How does a nanobody fit a surface where charged side chains, which favor water, sit beside greasy ones, which avoid it? Burying a greasy group is generally rewarded, while burying a polar one costs energy unless it finds a partner. The sulfur carrier protein ThiS from Planctomycetaceae poses this problem across helix, strand and loop. All structures and binding effects here are predictions, not measurements.

Target sequence: MAELNAQQSPGEIVVTINSQERSLPVEMNLTQLIELLKLEPRYLAIELNGQVISRKLHATTRLTEGDVLEVVTLVGGG

Starting nanobody: QVQLQESGGGLVQAGDSLRLSCTTSGSTSSISIMGWFRQAPGEEREFGASIYSGGSTNYADSVKGRFTISRDNAKNTVYLQMNSLKAEDTAVYYCAAFVSITPRRGNLYDYWGQGTQVTVSS

Predicted complex (target, then binder):
């Protein structure tokens, strides 16, 4: 029996986050992603497919297959 | 290690309701998402519903408004309440658990139950 396995799991999408491909659950929004990554929303900015997504829109912005995200911390320095 | 056990499947008539249960054991505090998937004969397994540890939920379009996922943390149990069942809901239903995002492609859900059959007759 080869429940081995799908190269892809059902119910997933593949996105790029900070130049790395990652598998995420379908239907995920940005608030859910931030929580899953254990990040603090007050201290980050998200760019989705070249567009900065304001924090008030995170809960209504759903990820889809092939999305490209940049997650940038806003704390100093560098 | 996480173990998952589904229950509550059976034979029902179209229009009926049925509640599935998924009891978890083992390292349950590490689970970030619990999900329900289904697989009809001859089809690939598909997403139905999920619940995050923080309580938010997601549903496939085909079940929105009819299915409700919920959780009882005291019992380590996740439920799928299925209302207004249709013949096309006939499938084996699987519970799955996701622990953390990995940086690589691979199986997203790390742990799966054995499945419970739901059959909806017209």
């Amino acid at each position: 029996m080869a429940e081995l396995n799908a190269q892809q799991s059902p119910g997933e999408i593949v996105v790029t986050i900070n130049s790395q491909e990652r598998s995420l659950p379908v239907e995920m929004n940005l608030t859910q992603l931030i929580e899953l990554l254990k990040l603090e929303p007050r201290y980050l900015a998200i760019e989705l497919n070249g567009q900065v997504i304001s924090r008030k829109l995170h809960a209504t912005t759903r990820l889809t297959e092939g999305d490209v995200l940049e997650v940038v911390t806003l704390v100093g320095g560098g | 290690q996480v173990q998952l056990q589904e229950s509550g499947g059976g034979l029902v008539q179209a229009g009926d309701s049925l509640r599935l249960s998924c009891t978890t054991s083992g390292s349950t505090s590490s689970i970030s998402i619990m999900g329900w998937f289904r697989q009809a004969p001859g089809e690939e397994r598909e997403f139905g519903a999920s619940i995050y540890s923080g309580g938010s939920t997601n549903y496939a379009d085909s079940v929105k408004g009819r299915f409700t996922i919920s959780r009882d943390n005291a019992k380590n149990t996740v439920y799928l309440q299925m209302n207004s069942l249709k013949a096309e809901d006939t499938a084996v239903y699987y519970c799955a658990a996701f622990v953390s995002i990995t940086p690589r492609r691979g199986n997203l859900y790390d742990y799966w139950g054995q499945g419970t059959q739901v059959t909806v007759s017209s």

Numbering runs sequentially along each chain, not by an antibody scheme. Substitutions are always in the nanobody, whose binding loops are CDR1, CDR2 and CDR3. Each candidate is made from, and compared with, the best so far, called the working design.

Problem. The starting nanobody has no reliable placement on the target, so it has no contacts to consult. What do T102G and N107K, both in CDR3, do?

Solution. The modelled interface improves, and this becomes the working design. Gly102 brushes target Arg22 and Ser23, and Lys107 grazes target Glu12. Such faint contacts explain little. Glycine may let the loop bend into place, but neither substitution is tested alone here.

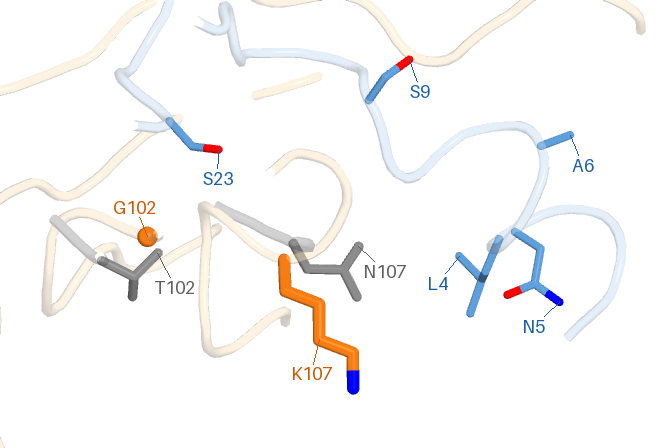
N107K and T102G near target Ser9 and Ser23, with old side chains gray, new ones orange and target residues blue. Each close-up shows one of several predicted models, with close polar atoms joined by dashes; the discussion ignores those that don't recur across predictions.

Problem. Tyr52 in CDR2 rests against target Met28 and Gln32, while Gly102 skims Arg22 and Ser23. How do Y52H and G102P fare?

Solution. The candidate is far less likely to bind, by the model, and has no dependable pose. Histidine offers a smaller, more polar ring and proline stiffens the backbone, so either could be responsible.

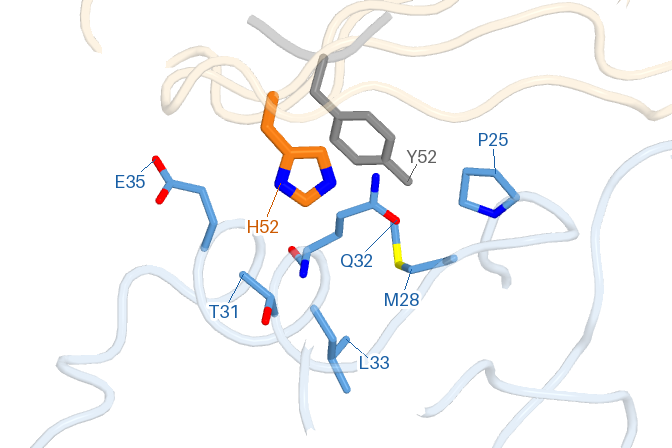
Y52H beside target Met28, Gln32 and Glu35.

Problem. Gly54 in CDR2 just reaches target Glu35. What follows from G54S?

Solution. This candidate is superior by the score, and Ser54 is carried forward. Its hydroxyl hydrogen-bonds to Glu35. Since nothing else is substituted, the likely reason is that a small donor now partners the carboxylate.

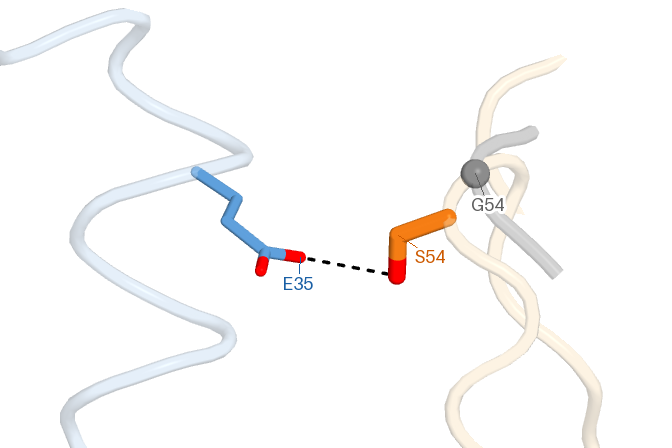
G54S beside target Glu35.

Problem. Asn58 in CDR2 lies against target Glu27, hydrogen-bonding to its backbone and to Gln32. Arg104 in CDR3 leans on target Val14 and forms a salt bridge with Glu21. What happens with N58R and R104S?

Solution. The modelled interface deteriorates sharply, leaving no credible placement. Arginine may be too long for asparagine's close hydrogen bonds, and serine cannot form the salt bridge. The two effects cannot be separated.

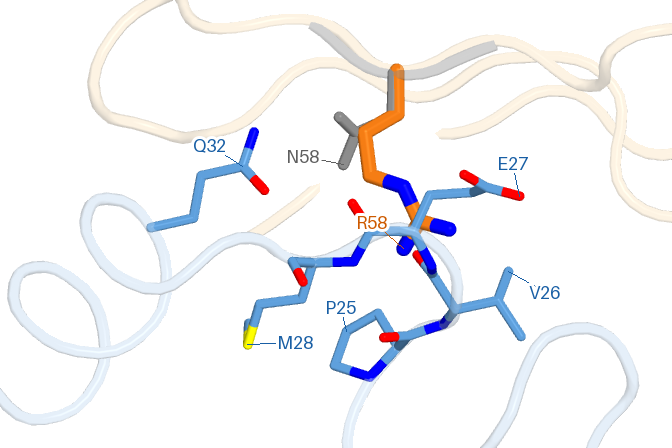
N58R laid onto the earlier pose, near target Glu27, Met28 and Gln32.

Problem. Ser54 bonds to target Glu35, and Asn58 to Gln32 and the Glu27 backbone. How do S54T and N58S compare?

Solution. They give an inferior score. Both new residues keep those bonds, and Thr54 adds packing against Glu35. However, the nanobody's framework Asp61 now sits close to target Glu27. Repulsion between these acids may account for the decline, though that is uncertain.

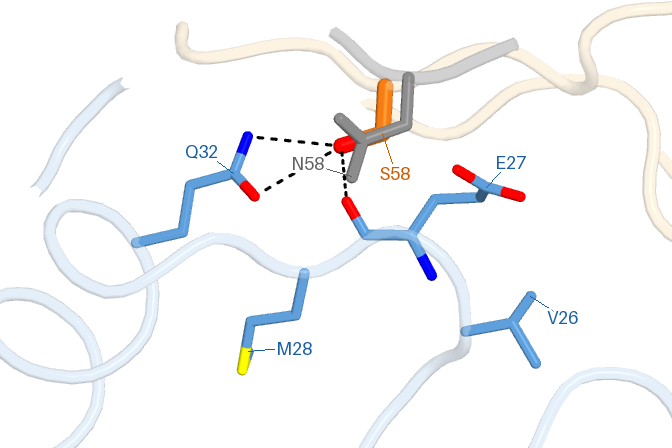
N58S near target Glu27 and Gln32.

Problem. Tyr52 lies on target Met28 and Gln32. What does Y52N do alone?

Solution. By the model, binding becomes much less likely, and no pose can be trusted. This isolates position 52: a short amide probably cannot replace the broad ring that covers methionine and the stem of glutamine.

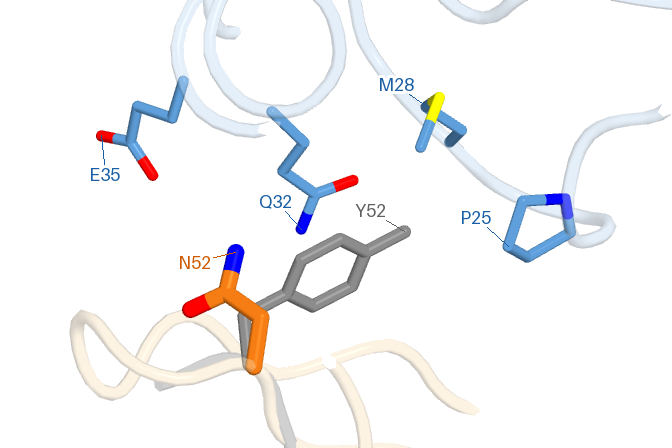
Y52N laid onto the earlier pose, near target Met28 and Gln32.

Problem. Leu108 in CDR3 nestles against target Glu12, Ser23, Leu24 and Pro25, with a backbone hydrogen bond to Ser9. Tyr52 covers Met28 and Gln32. What comes of Y52D with L108V?

Solution. The result is far inferior by the score, with no settled placement. Aspartate removes the ring and brings negative charge toward an acidic region. Valine shortens the reach at 108, but losing the ring could suffice, so its cost is unknown.

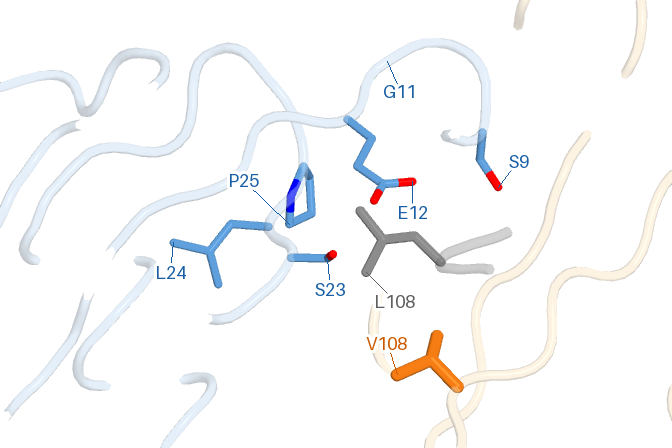
L108V laid onto the earlier pose, near target Glu12, Ser23, Leu24 and Pro25.

Problem. Asn58 bonds to target Glu27 and Gln32, Arg104 meets Val14 and Glu21, and Tyr109 in CDR3 lightly touches Ser9, Pro10, Gly11 and Pro25. What is the effect of N58Y, R104Y and Y109L?

Solution. A steep deterioration of the modelled interface follows, and the pose becomes unreliable. A ring may crowd position 58, and tyrosine at 104 has no positive charge for Glu21. No single substitution can be blamed.

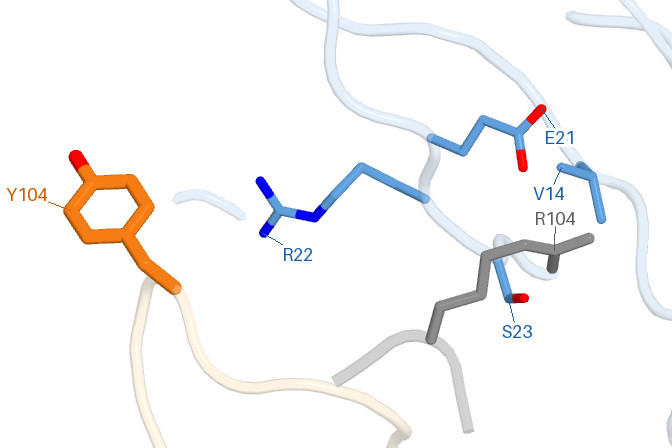
R104Y laid onto the earlier pose, near target Val14 and Glu21.

Problem. Lys107 now only grazes target Ser9. What happens when K107N restores the starting residue?

Solution. The candidate is less likely to bind, by the model. Asn107 has no lasting target contact, although the nanobody's Tyr52 gains packing on target Leu36. Position 107 therefore matters, perhaps through loop shape, but the contacts do not show why.

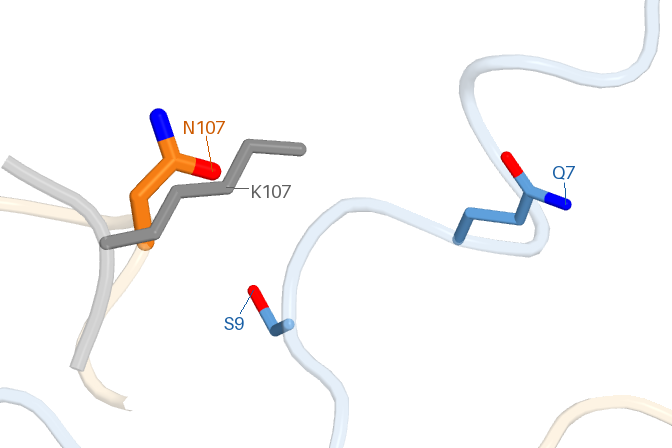
K107N near target Gln7 and Ser9.

Problem. The nanobody's Ser32, in CDR1, brushes target Leu36, and Ser56 in CDR2 hydrogen-bonds to target Gln32. How do S32T and S56D perform?

Solution. The modelled interface deteriorates. Thr32 settles against Leu36, while Asp56 touches Gln32 without the hydrogen bond. Trading that bond for a charge near the target's glutamates plausibly outweighs the added packing.

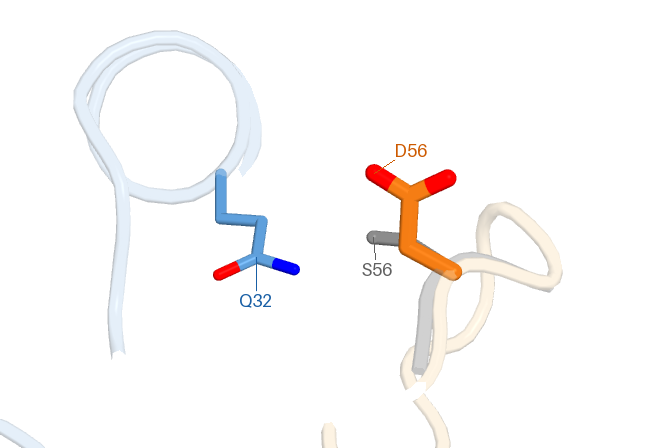
S56D beside target Gln32.

Problem. Ile33 in CDR1 contacts target Pro25. In CDR3, Phe98 rests on target Leu36 and Ser100 has no persistent partner. What do I33V, F98L and S100G bring?

Solution. Binding is more likely, by the model, and all three enter the working design. Val33 skims Leu36, Leu98 spans Pro25 and Leu36, and Gly100 still has no steady contact. Target Glu35 gains packing from Tyr52, a hydrogen bond from Ser53 and a backbone bond from Ser54. Smaller side chains may let CDR2 sit closer, with the credit belonging to the set.

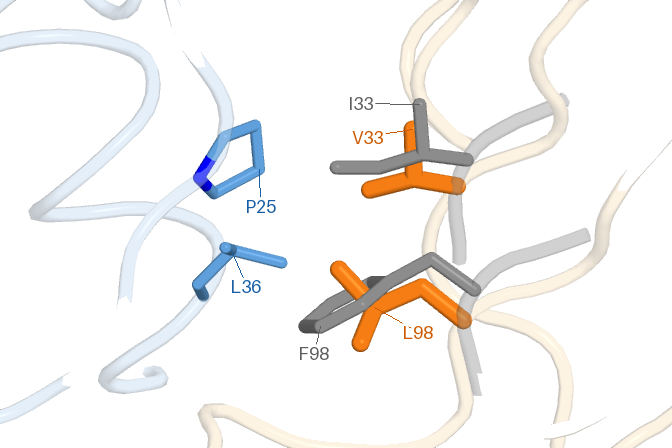
F98L and I33V near target Pro25 and Leu36.

Problem. In CDR3, Gly102 grazes target Arg22 and Ser23, Pro103 grazes Glu21 and Arg22, and Tyr109 grazes Gly11 and Pro25. What results from G102Y, P103K and Y109D?

Solution. The score is greatly inferior, and no convincing pose remains. Lightly touching residues can still shape a loop, and replacing neighboring glycine and proline may disrupt its turn. Asp109 could also contribute.

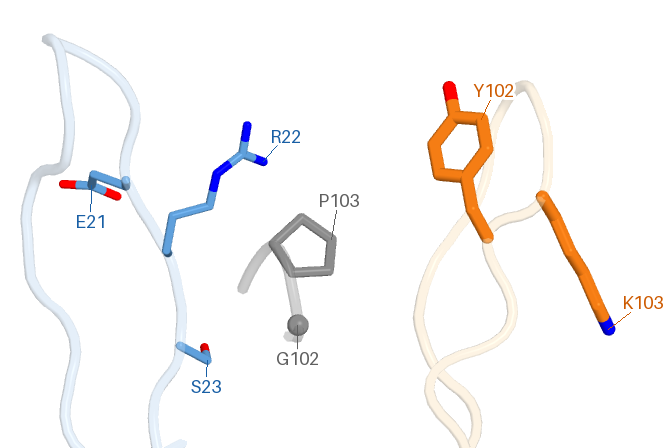
G102Y and P103K laid onto the earlier pose, near target Glu21, Arg22 and Ser23.

Problem. Gly102 sits by target Arg22 and Ser23, and Arg105 in CDR3 leans on target Val14. How does the model judge G102A with R105L?

Solution. It finds binding less likely. Ala102 now brushes Leu36 and Leu37, and Leu105 lies on Glu21. The nanobody's Ile101 leaves target Leu36, Arg104 loses its backbone bond to Ser23, and Gly106 switches its backbone bond from Glu12 to Ser23. The loop appears to have slipped along the strand, which either substitution might cause.

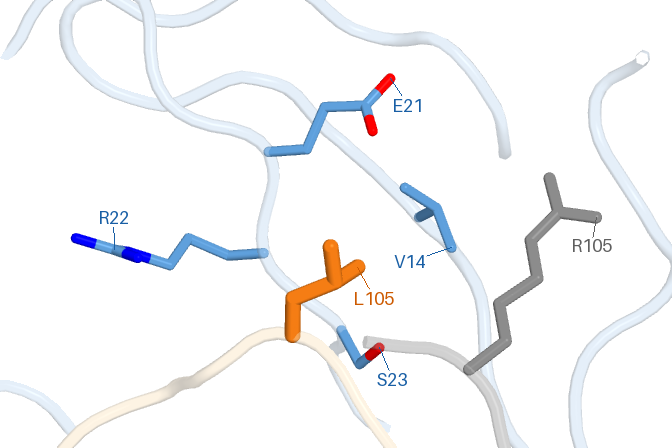
R105L, with the old binder laid onto the new pose, near target Val14 and Glu21.

Problem. Ser53 in CDR2 bonds to target Glu35 through both side chain and backbone, and Lys107 just reaches target Glu12. What is the outcome of S53G and K107S?

Solution. The modelled interface improves, and both are kept. Gly53 retains the backbone bond, and Ser107 lightly touches Glu12 and Ser23. The nanobody's Val33 gains packing on Leu36 and Arg105 on Ser9, while Leu98 leaves Pro25. The loops may seat more comfortably with less bulk. In this combination, neither the hydroxyl at 53 nor the charge at 107 is required.

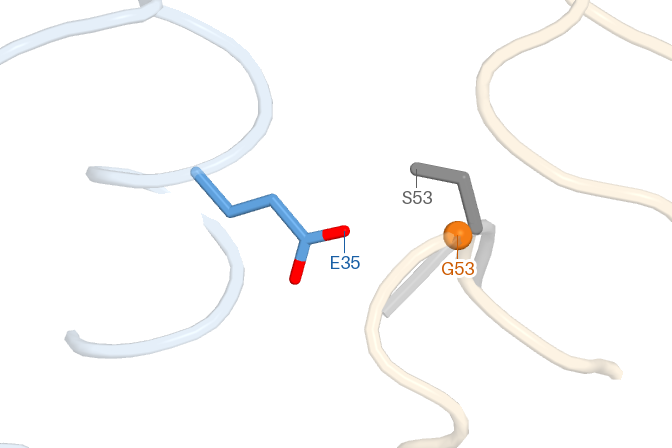
S53G beside target Glu35.

Problem. In CDR2, Tyr52 now covers target Met28, Gln32, Glu35 and Leu36, Ser56 bonds to Gln32, and Tyr59 skims Glu27. What about Y52S, S56I and Y59R?

Solution. This candidate is far less likely to bind, by the model, and cannot be placed reliably. Losing the ring is the likeliest cause, given Y52N, although isoleucine also removes the hydroxyl at 56.

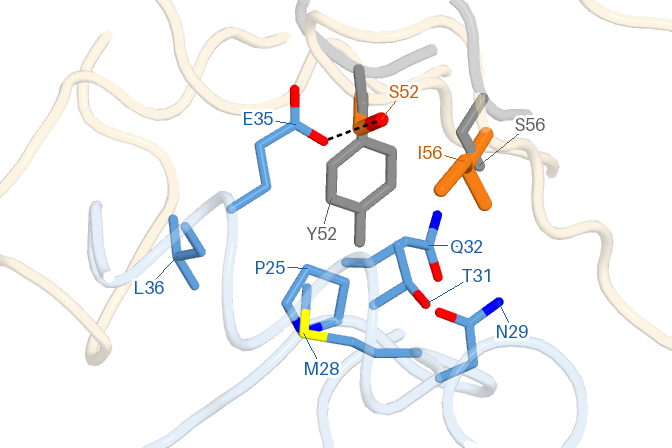
Y52S and S56I near target Met28, Gln32, Glu35 and Leu36.

Problem. The nanobody's Ser32 grazes target Leu36 and Lys38, Tyr52 covers Met28, Gln32, Glu35 and Leu36, and Gly106 in CDR3 makes a backbone bond to Glu12. How do S32Q, Y52F and G106T turn out?

Solution. They are inferior by the score. Phe52 keeps the ring's contacts, and the new glutamine rests on Leu36 and bonds to its backbone. Leu98 regains Pro25, and Arg104 regains its salt bridge with Glu21. However, Thr106 merely brushes Gln8 and Glu12, Asn58 loses its bond to the Glu27 backbone, Val33 leaves Leu36, and Ile101 leaves Arg22. These losses may outweigh the gains, and the tyrosine hydroxyl's value remains unresolved.

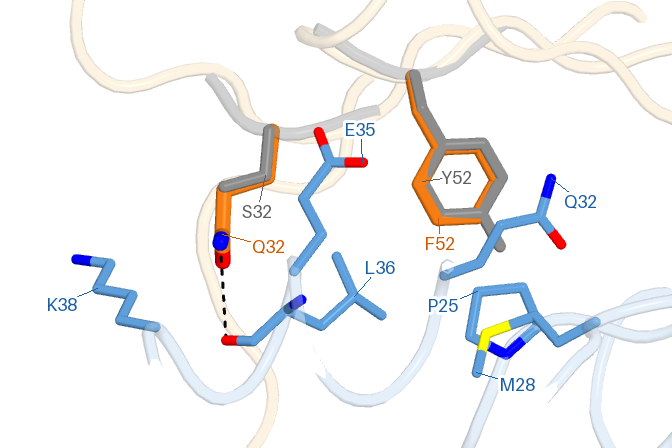
Y52F and S32Q near target Met28, Gln32, Leu36 and Lys38.

The best design overall is the candidate that introduces S53G and K107S. Relative to the start it carries I33V, S53G, G54S, F98L, S100G, T102G and N107S. It is far superior by the score, and its predicted interface is confident.

Final nanobody: QVQLQESGGGLVQAGDSLRLSCTTSGSTSSISVMGWFRQAPGEEREFGASIYGSGSTNYADSVKGRFTISRDNAKNTVYLQMNSLKAEDTAVYYCAALVGIGPRRGSLYDYWGQGTQVTVSS

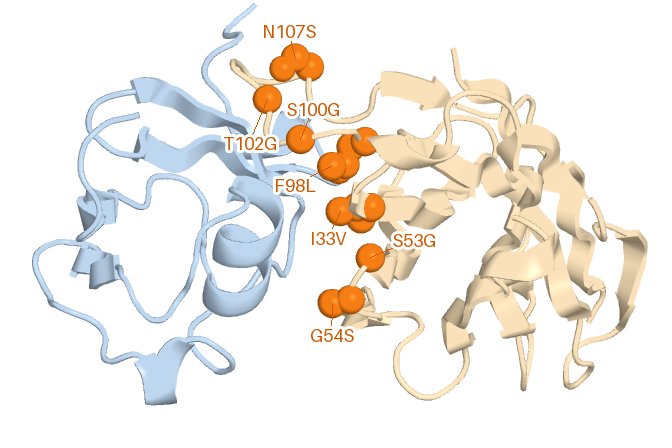
The final complex, with the target pale blue, the nanobody pale orange and side chains that differ from the start as orange spheres.

At the target's helix, the predictions favor a large aromatic ring at nanobody position 52, best as tyrosine, over Met28, Gln32, Glu35 and Leu36. Small polar residues surround it: Ser54 and the Gly53 backbone bond to target Glu35, Ser56 to Gln32, and Asn58 to Gln32 and the Glu27 backbone.

Along the target's strands, they favor a CDR3 whose backbone can get close, with Gly102 and Arg104 bonding to target Ser23, and Gly106 to Glu12. Aliphatic side chains supply packing: Val33 on target Leu36, Ile101 on Arg22, Leu24, Leu36 and Leu37, and Leu108 around Leu24 and Pro25. Arg105 lies over target Val14 and forms a salt bridge with Glu65, while framework Phe37 and Phe47 rest on target Gly11 and Val26.

The predictions argue most clearly against a small polar residue at 52, and also disfavor asparagine at 107. More tentatively, since these substitutions come in groups, they discourage bulk at 58, 102 and 106, removal of the arginines at 104 and 105, and added acids in CDR2, especially as the nanobody's Asp61 remains close to target Glu27.